User: What is the target, and where does the binder sit on it?

Target sequence: MKRSFGYKHIVVGVAVALALTGCANAKTKTDPAPSGTTHGAKPNDGAPAAKQLTIKTYYADDNLDKLIEREATITFASDSDKYKAALNALKTSPDASLSSLSKGIDYRSAAFKDGQVVVDLAIAAEGRLGSPGEQLLVESIRKSLFQFAEVQSIDVLVEGKQTESLMGHVSLPHPIKRN

Starting binder: GKEYRVSFMLSKKGKIKDFSIFDKETKKPVLPETPAKLSKDKKTLTIKADKDKALSILKKGDKFTRVIDGKEFIFTLDKIEDKGKNVLLKLKEN

Structure prediction before any mutation:
């Protein structure tokens, strides 16, 4: 009953809905009344209290050379929840050829205050990365949160503490500044 | 022996990417970036770069743990072979 060591990642998926919403139904010939709001509130009003946003997400190419941008629709209850939802979208790649750097990361919170998002995360043992992966992980967090114009800085904490790095390979500034 | 954790990703072709060996207690990497190959029988790791550092820190009897889906798989370093350009780590599953 021994298992040989390994394969590359865990299967646990992101709880945040990644469904692209086709909520903009084409009301065909019957309602050509052009809604100037083409993706109008009507298609999105079917979800009680839930908000949806199409955002950019970032995953590593097969060689871990660079991040590849994809789009995802995130769902969240309030505006304050969108930052954690955006980070959770990084955990599951939408494309078998792309790797999630965040698969083994538990994003415990992502709170916005006064232009800063404070991210508190935990790293599962299977989620530890080497140097190229850690570098891309930090960059994916940076790109994901700085896509929101109100975010001026990011402070990433590991289980509530500022650390010199996430995993020992790449220096982690406190905070990460937009510029 | 001393206890380490290991992590790596596999490419679509099964090539090891992003290999790292961590000290179990400090959780800090003990080798710089080192490409590795895993043999088909999964008992031999080949370390290509920085073999002198690998030879200086790794010893027979050291334990390597990989965690998959929350489960631990423990291997004991049975033999270290210096092949010149490569170091081979022969692992024995516990």
């Amino acid at each position: 009953m021994k298992r040989s060591f390994g394969y590359k990642h865990i299967v646990v998926g992101v709880a945040v809905a990644l469904a692209l919403t086709g909520c903009a139904n084409a009301k065909t010939k019957t309602d050509p009344a052009p809604s100037g709001t083409t993706h109008g509130a009507k298609p999105n009003d079917g979800a009680p209290a839930a908000k949806q946003l199409t955002i950019k997400t970032y995953y590593a190419d097969d060689n871990l050379d660079k991040l590849i941008e994809r789009e995802a629709t995130i769902t969240f209850a309030s505006d304050s929840d969108k930052y954690k939802a955006a980070l959770n979208a990084l955990k599951t790649s939408p494309d078998a050829s792309l790797s999630s750097l965040s698969k083994g990361i538990d994003y415990r919170s992502a709170a916005f205050k006064d232009g800063q998002v404070v991210v508190d995360l935990a790293i599962a043992a299977e989620g530890r990365l080497g140097s190229p992966g850690e570098q891309l992980l930090v960059e994916s967090i940076r790109k994901s949160l700085f896509q929101f114009a109100e975010v001026q800085s990011i402070d990433v904490l590991v289980e509530g503490k500022q650390t010199e790095s996430l995993m020992g390979h790449v220096s982690l500034p406190h905070p990460i500044k937009r510029n | 022996g001393k206890e380490y954790r290991v992590s790596f990703m596999l490419s679509k072709k099964g090539k090891i990417k992003d290999f790292s060996i961590f000290d179990k207690e400090t959780k800090k990497p003990v080798l710089p970036e080192t490409p590795a190959k895993l043999s088909k029988d999964k008992k031999t790791l080949t370390i290509k770069a920085d073999k002198d550092k690998a030879l200086s820190i790794l010893k027979k009897g050291d334990k390597f743990t990989r965690v998959i889906d929350g489960k631990e798989f423990i291997f004991t370093l049975d033999k270290i072979e210096d092949k010149g350009k490569n170091v081979l780590l022969k692992l024995k599953e516990n």

Reply: The target is a GerMN domain-containing protein from Paenibacillus. The site is mostly loops with some helix, including target residues Asp62 to Leu64, Ala125 to Gly133 and the region around His169. The 94-residue minibinder faces it with strands and loops. All structures and binding outcomes here are computed predictions, not laboratory measurements.

User: The first step puts arginine in place of Ser11, which lies on the binder's first strand and grazes target Asp62. Does that leave predicted affinity intact?

Reply: No, predicted affinity drops sharply, so the starting design stays. The binder can no longer be placed reliably on the target. Arginine might seem a good partner for aspartate, but it may be too long to fit beside this loop.

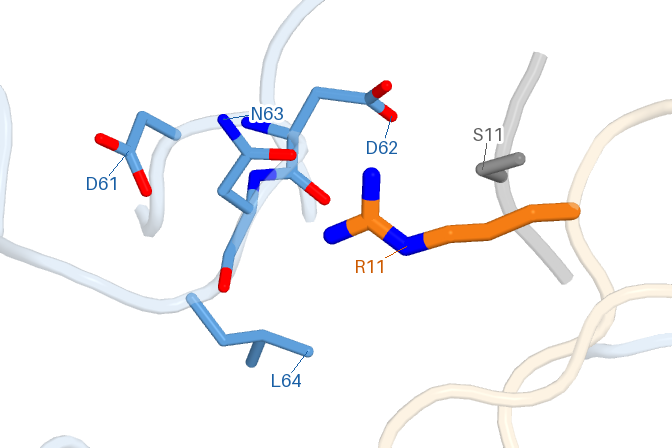
Arginine (orange) in place of binder Ser11 (gray), overlaid on the earlier pose, with target Asp61 to Leu64 in blue. Throughout, dashed lines are the polar contacts of just the one model drawn; the discussion ignores those that don't recur across predictions.

User: Binder Glu93, on the seventh strand, has no stable contact with the target. Is tyrosine in its place likely to strengthen binding?

Reply: No, it is predicted to be about neutral and is not kept. The binder adopts a different pose, but the tyrosine finds no lasting partner either.

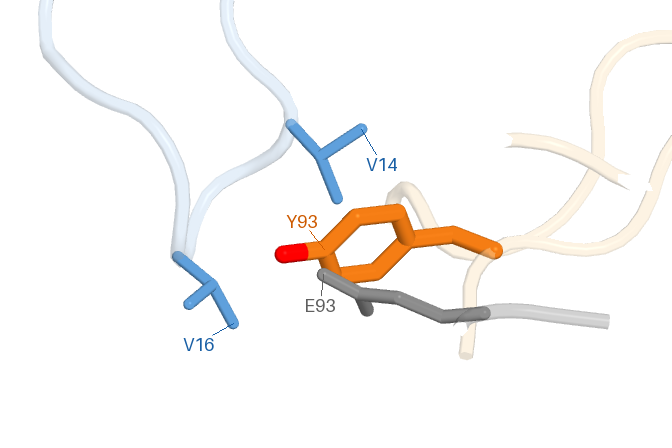
Tyrosine in place of binder Glu93, with the old binder overlaid on the new pose and target Val14 and Val16 drawn.

User: Binder Val6, on the first strand, also lacks a steady contact. If a variant with tyrosine there were built, would it beat the starting design?

Reply: Probably not; it is predicted to fall far short, with no dependable binding arrangement. The contacts don't explain this, though a bulky ring could disturb the binder's own fold.

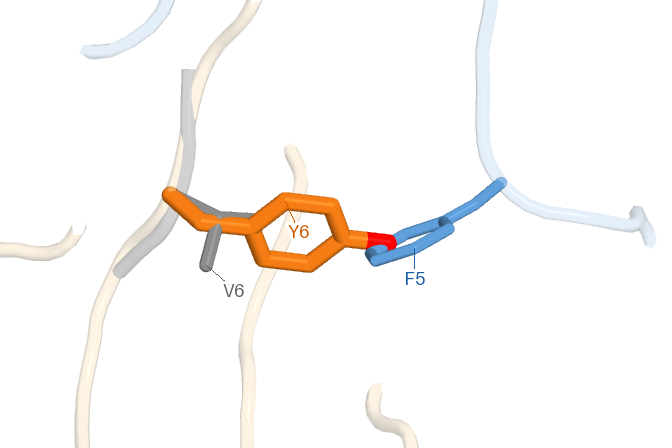
Tyrosine in place of binder Val6, overlaid on the earlier pose, with target Phe5.

User: Is predicted binding lower or higher with glycine in place of Lys42, a binder loop residue with no regular partner on the target?

Reply: Neither; it is essentially the same. The glycine forms a backbone-to-backbone hydrogen bond with target Phe5, while binder Phe8 and Phe75 meet target Phe5 and Arg3, respectively. These contacts lie outside the main site and apparently add little. The starting design remains the best so far.

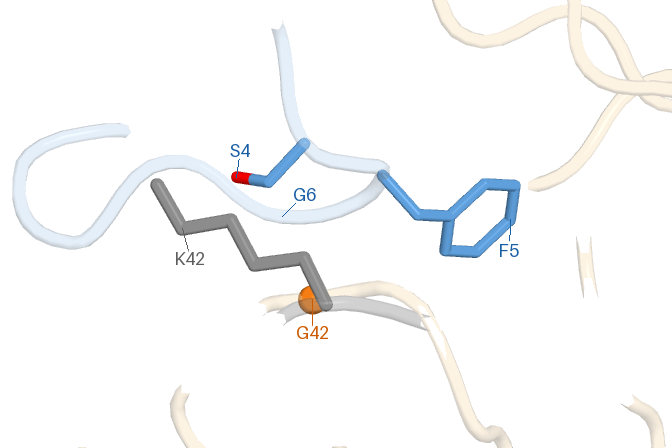
Glycine in place of binder Lys42, with target Ser4, Phe5 and Gly6.

User: Glu33, in a binder loop, rests against target Ser131 and hydrogen-bonds to it. Does modelled affinity hold with aspartate in its place?

Reply: Modelled affinity actually increases, and the mutation is carried forward. Asp33 keeps the hydrogen bond, though it loses the additional packing. Being one carbon shorter, it may offer the same acidic group with less flexibility to give up on binding.

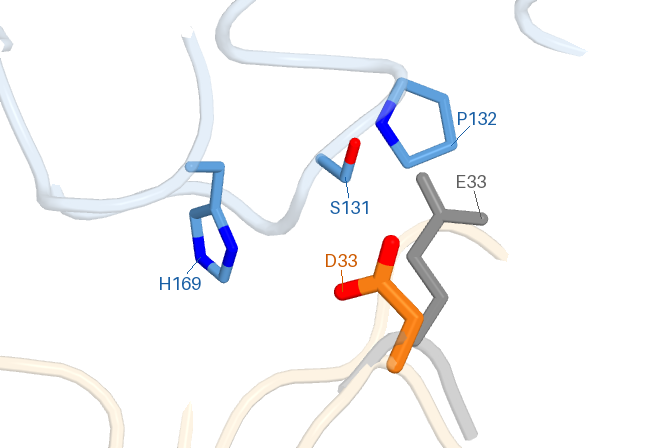
Aspartate in place of binder Glu33, with target Ser131, Pro132 and His169.

User: Is alanine in place of that Asp33, with its hydrogen bond to target Ser131, likely to strengthen binding?

Reply: No, it is predicted to weaken it, so Asp33 stays. Alanine makes no consistent contact, although binder Pro29 gains one with target Met167. Both acidic residues can accept a hydrogen bond from the serine and a methyl group cannot, which may account for the loss.

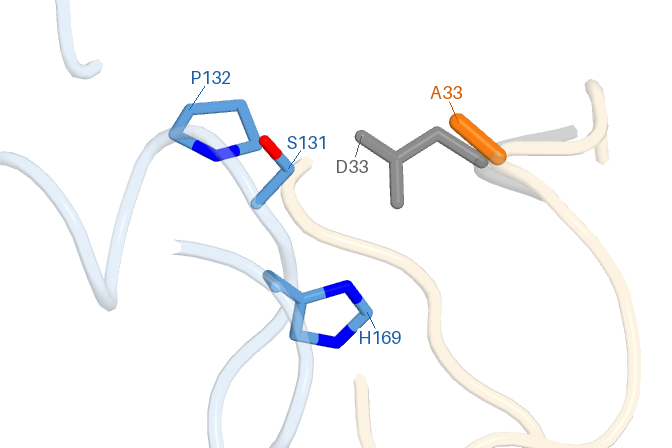
Alanine in place of binder Asp33, with target Ser131, Pro132 and His169.

User: Back to binder Ser11, which only brushes target Asp62. Would a variant with asparagine there beat the best design so far?

Reply: Most likely, yes, according to the prediction, and Asn11 is kept alongside Asp33. It lies against target Asp62 and hydrogen-bonds to target Asn63, while binder Lys12 also settles against Asp62. The amide seems to reach farther than serine without needing the room arginine does.

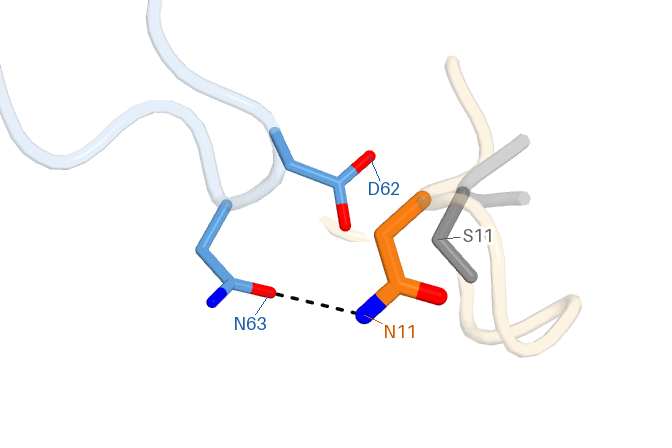
Asparagine in place of binder Ser11, with target Asp62 and Asn63.

User: Asp18, on the binder's second strand, contacts target Leu64 and Gly130 and hydrogen-bonds to the backbone of Gly130 and Gly133. Is computed binding lower or higher with leucine in its place?

Reply: Computed binding is lower, and the mutation is dropped. The pose changes, leaving the leucine just skimming target Ser131. Leucine branches much as aspartate does but has no side-chain oxygens, suggesting that those hydrogen bonds help position the binder.

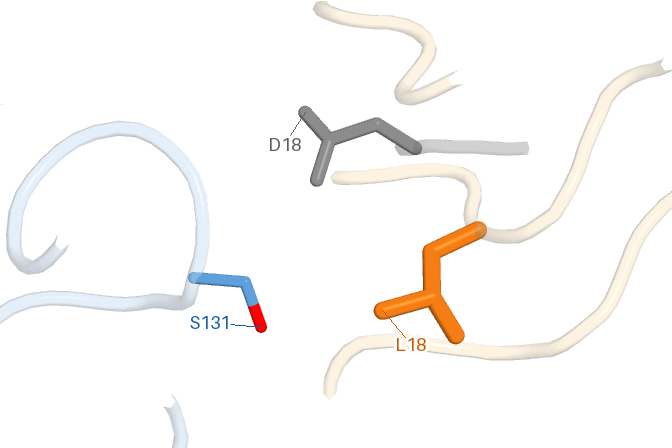
Leucine in place of binder Asp18, with the old binder overlaid on the new pose and target Ser131 drawn.

User: Does phenylalanine in place of the same Asp18, the partner of those two target glycines, leave predicted affinity intact?

Reply: No, predicted affinity falls steeply, so Asp18 stays. The binder again sits differently, and the ring has no persistent contact. Like leucine, it cannot supply the hydrogen bonds, and its greater bulk probably fits even less well.

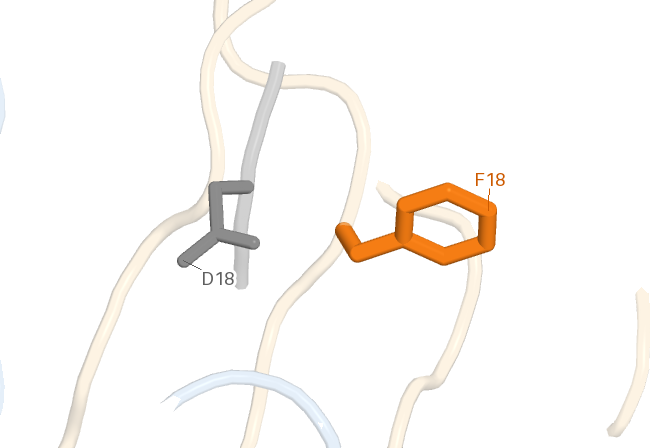
Phenylalanine in place of binder Asp18, with the old binder overlaid on the new pose and no target residue close enough to draw.

User: Binder Asn11 touches target Asp62 and hydrogen-bonds to Asn63. Is threonine in its place likely to strengthen binding?

Reply: No, weaker binding is expected, and Asn11 is retained. Threonine makes only glancing contact with both residues, and the hydrogen bond disappears. Like serine, it holds its hydroxyl near the backbone, so polarity seems insufficient without suitable reach.

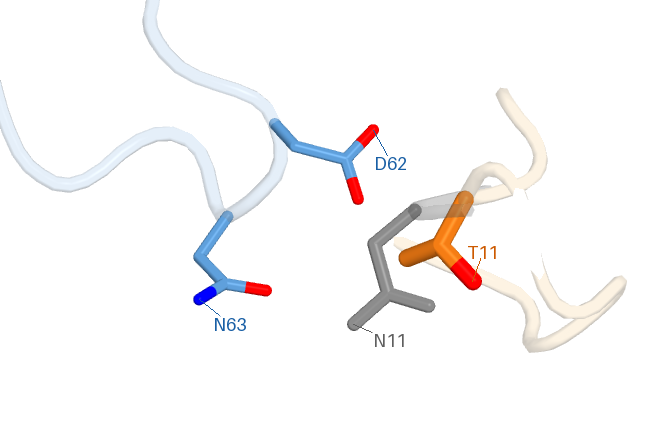
Threonine in place of binder Asn11, with target Asp62 and Asn63.

User: Phe22, on the binder's second strand, leans on target Arg128. Assuming a variant with methionine there were built, would it outdo the best design so far?

Reply: Probably not; it falls short in the prediction and is set aside. Methionine still meets Arg128. Binder Lys17 gains contacts with target Asp62, including a salt bridge, but binder Asp69 loses its salt bridge to target Lys103. A flat ring may support the arginine better than a flexible chain does, though the shifts elsewhere could also matter.

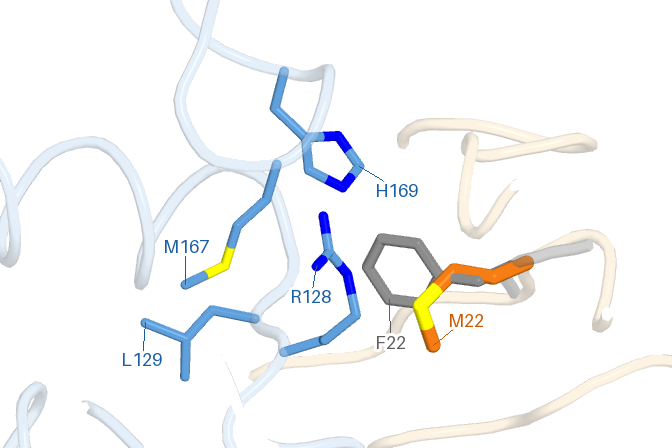
Methionine in place of binder Phe22, with target Arg128, Leu129, Met167 and His169.

User: Ser7, on the binder's first strand, hydrogen-bonds to the backbone of target Arg128. Is predicted binding lower or higher with isoleucine in its place?

Reply: Predicted binding is much lower, so Ser7 stays. No reliable placement of the binder emerges. Isoleucine removes the hydroxyl, and its branched side chain may crowd the target's backbone.

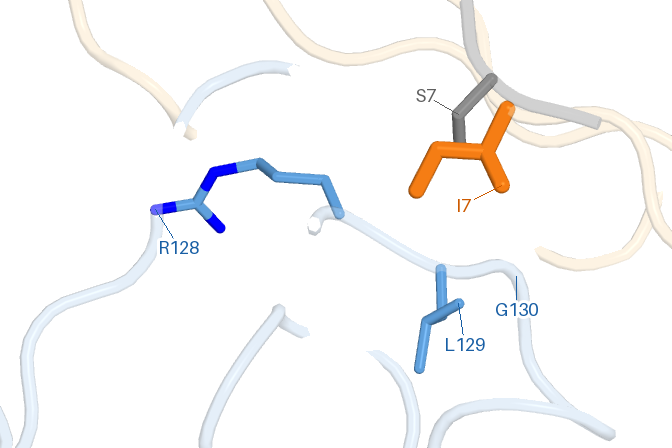
Isoleucine in place of binder Ser7, overlaid on the earlier pose, with target Arg128, Leu129 and Gly130.

User: Val67, on the binder's fifth strand, sits against target Glu126. Does glutamate in its place preserve modelled affinity?

Reply: Yes, modelled affinity is about the same, though the mutation is not carried forward. Glutamate maintains the contact despite bringing two negative charges close together. Surrounding water may soften the repulsion.

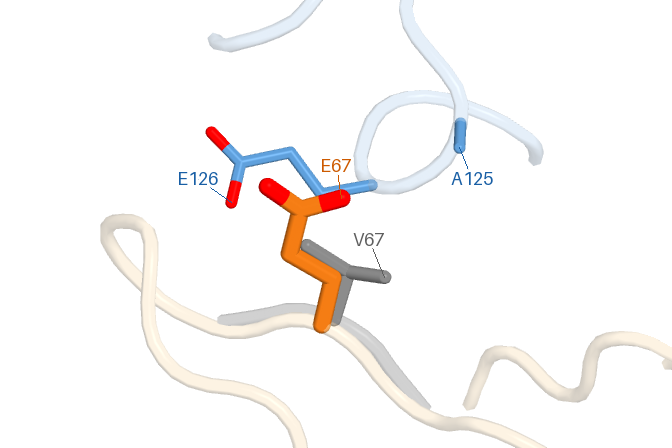
Glutamate in place of binder Val67, with target Ala125 and Glu126.

User: Is arginine in place of Val67, beside that same target Glu126, likely to strengthen binding?

Reply: No, the prediction is for weaker binding, so Val67 remains. Arginine touches Glu126 but forms no salt bridge. The contacts don't explain the decline, but these two steps suggest that charge pairing is a poor guide at this position.

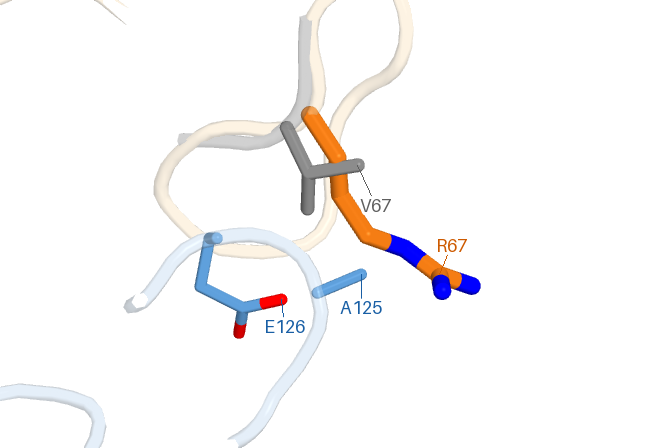
Arginine in place of binder Val67, with target Ala125 and Glu126.

User: Arg5, on the binder's first strand, contacts Ala125 in a target helix. Would a variant with leucine in place of Arg5 beat the best design so far?

Reply: Most likely, yes. It is predicted to bind better, and Leu5 joins Asn11 and Asp33. Leucine touches the same alanine, whose methyl group plausibly suits a compact nonpolar neighbour better than a long, charged one.

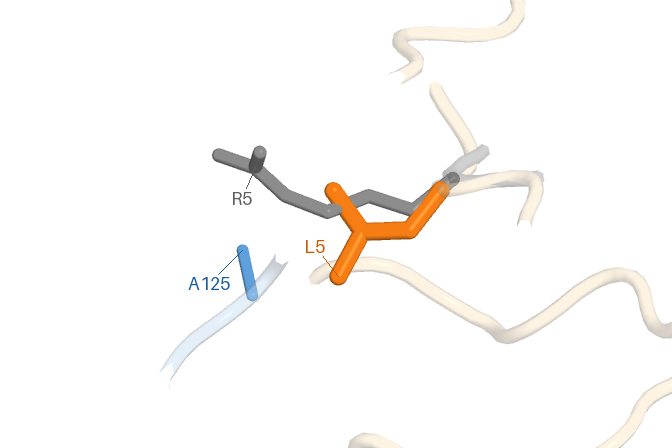
Leucine in place of binder Arg5, with target Ala125.

User: In this design, binder Ser7 nestles against target Arg128 as well as bonding to its backbone. Is computed binding lower or higher with phenylalanine in its place?

Reply: Computed binding is lower, and the mutation is not kept. The ring contacts target Arg128 and Leu129, and binder Asp18 picks up target Pro132. However, the serine's hydrogen bond is gone, as is the one from binder Lys27's backbone to Arg128. Together with the isoleucine result, this suggests that nonpolar bulk cannot replace a small hydrogen-bonding group here.

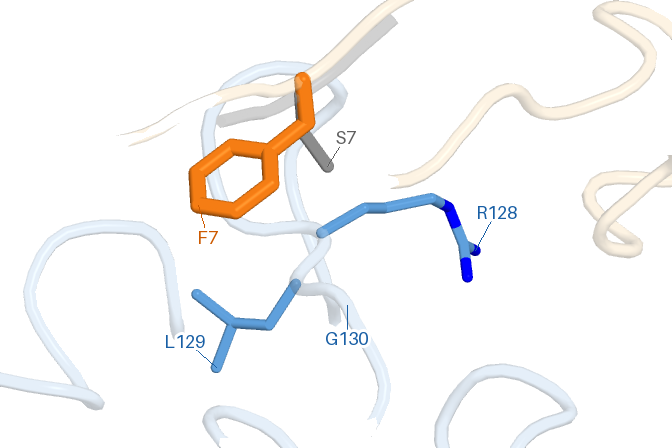
Phenylalanine in place of binder Ser7, with target Arg128, Leu129 and Gly130.

User: Which design is best overall?

Reply: It has leucine in place of Arg5, asparagine in place of Ser11 and aspartate in place of Glu33. It is predicted to bind far better than the starting design, and its interface is modelled with confidence.

Its sequence is: GKEYLVSFMLNKKGKIKDFSIFDKETKKPVLPDTPAKLSKDKKTLTIKADKDKALSILKKGDKFTRVIDGKEFIFTLDKIEDKGKNVLLKLKEN

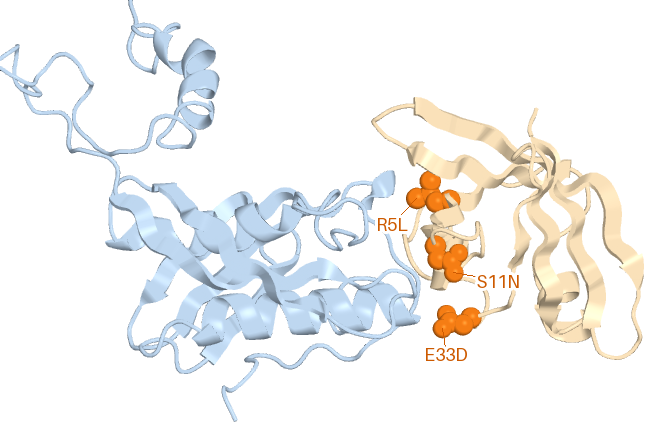
The whole final complex, with the target pale blue, the binder pale orange and the side chains that differ from the start as orange spheres.

User: What does this target want from a binder?

Reply: The predictions favor short polar side chains that hydrogen-bond to the target's backbone: binder Ser7 to target Arg128, and binder Asp18 to target Gly130 and Gly133. Around them, they favor a medium-length amide at binder position 11 for target Asp62 and Asn63, and leucine at position 5 for target Ala125. At position 22 they prefer an aromatic ring, which in the final design meets target Arg128, Met167 and His169.

Aspartate is preferred at binder position 33, although its bond to target Ser131 is not among the final design's contacts, so its role is less certain. Binder Met9, Pro29 and Asp69 also sit in the interface, but no step tests them.

The predictions argue against hydrophobic replacements at binder positions 7 and 18, tyrosine at 6, alanine at 33, and threonine at 11. They also disfavor arginine at 11 or 67, even though an acidic target residue lies beside each.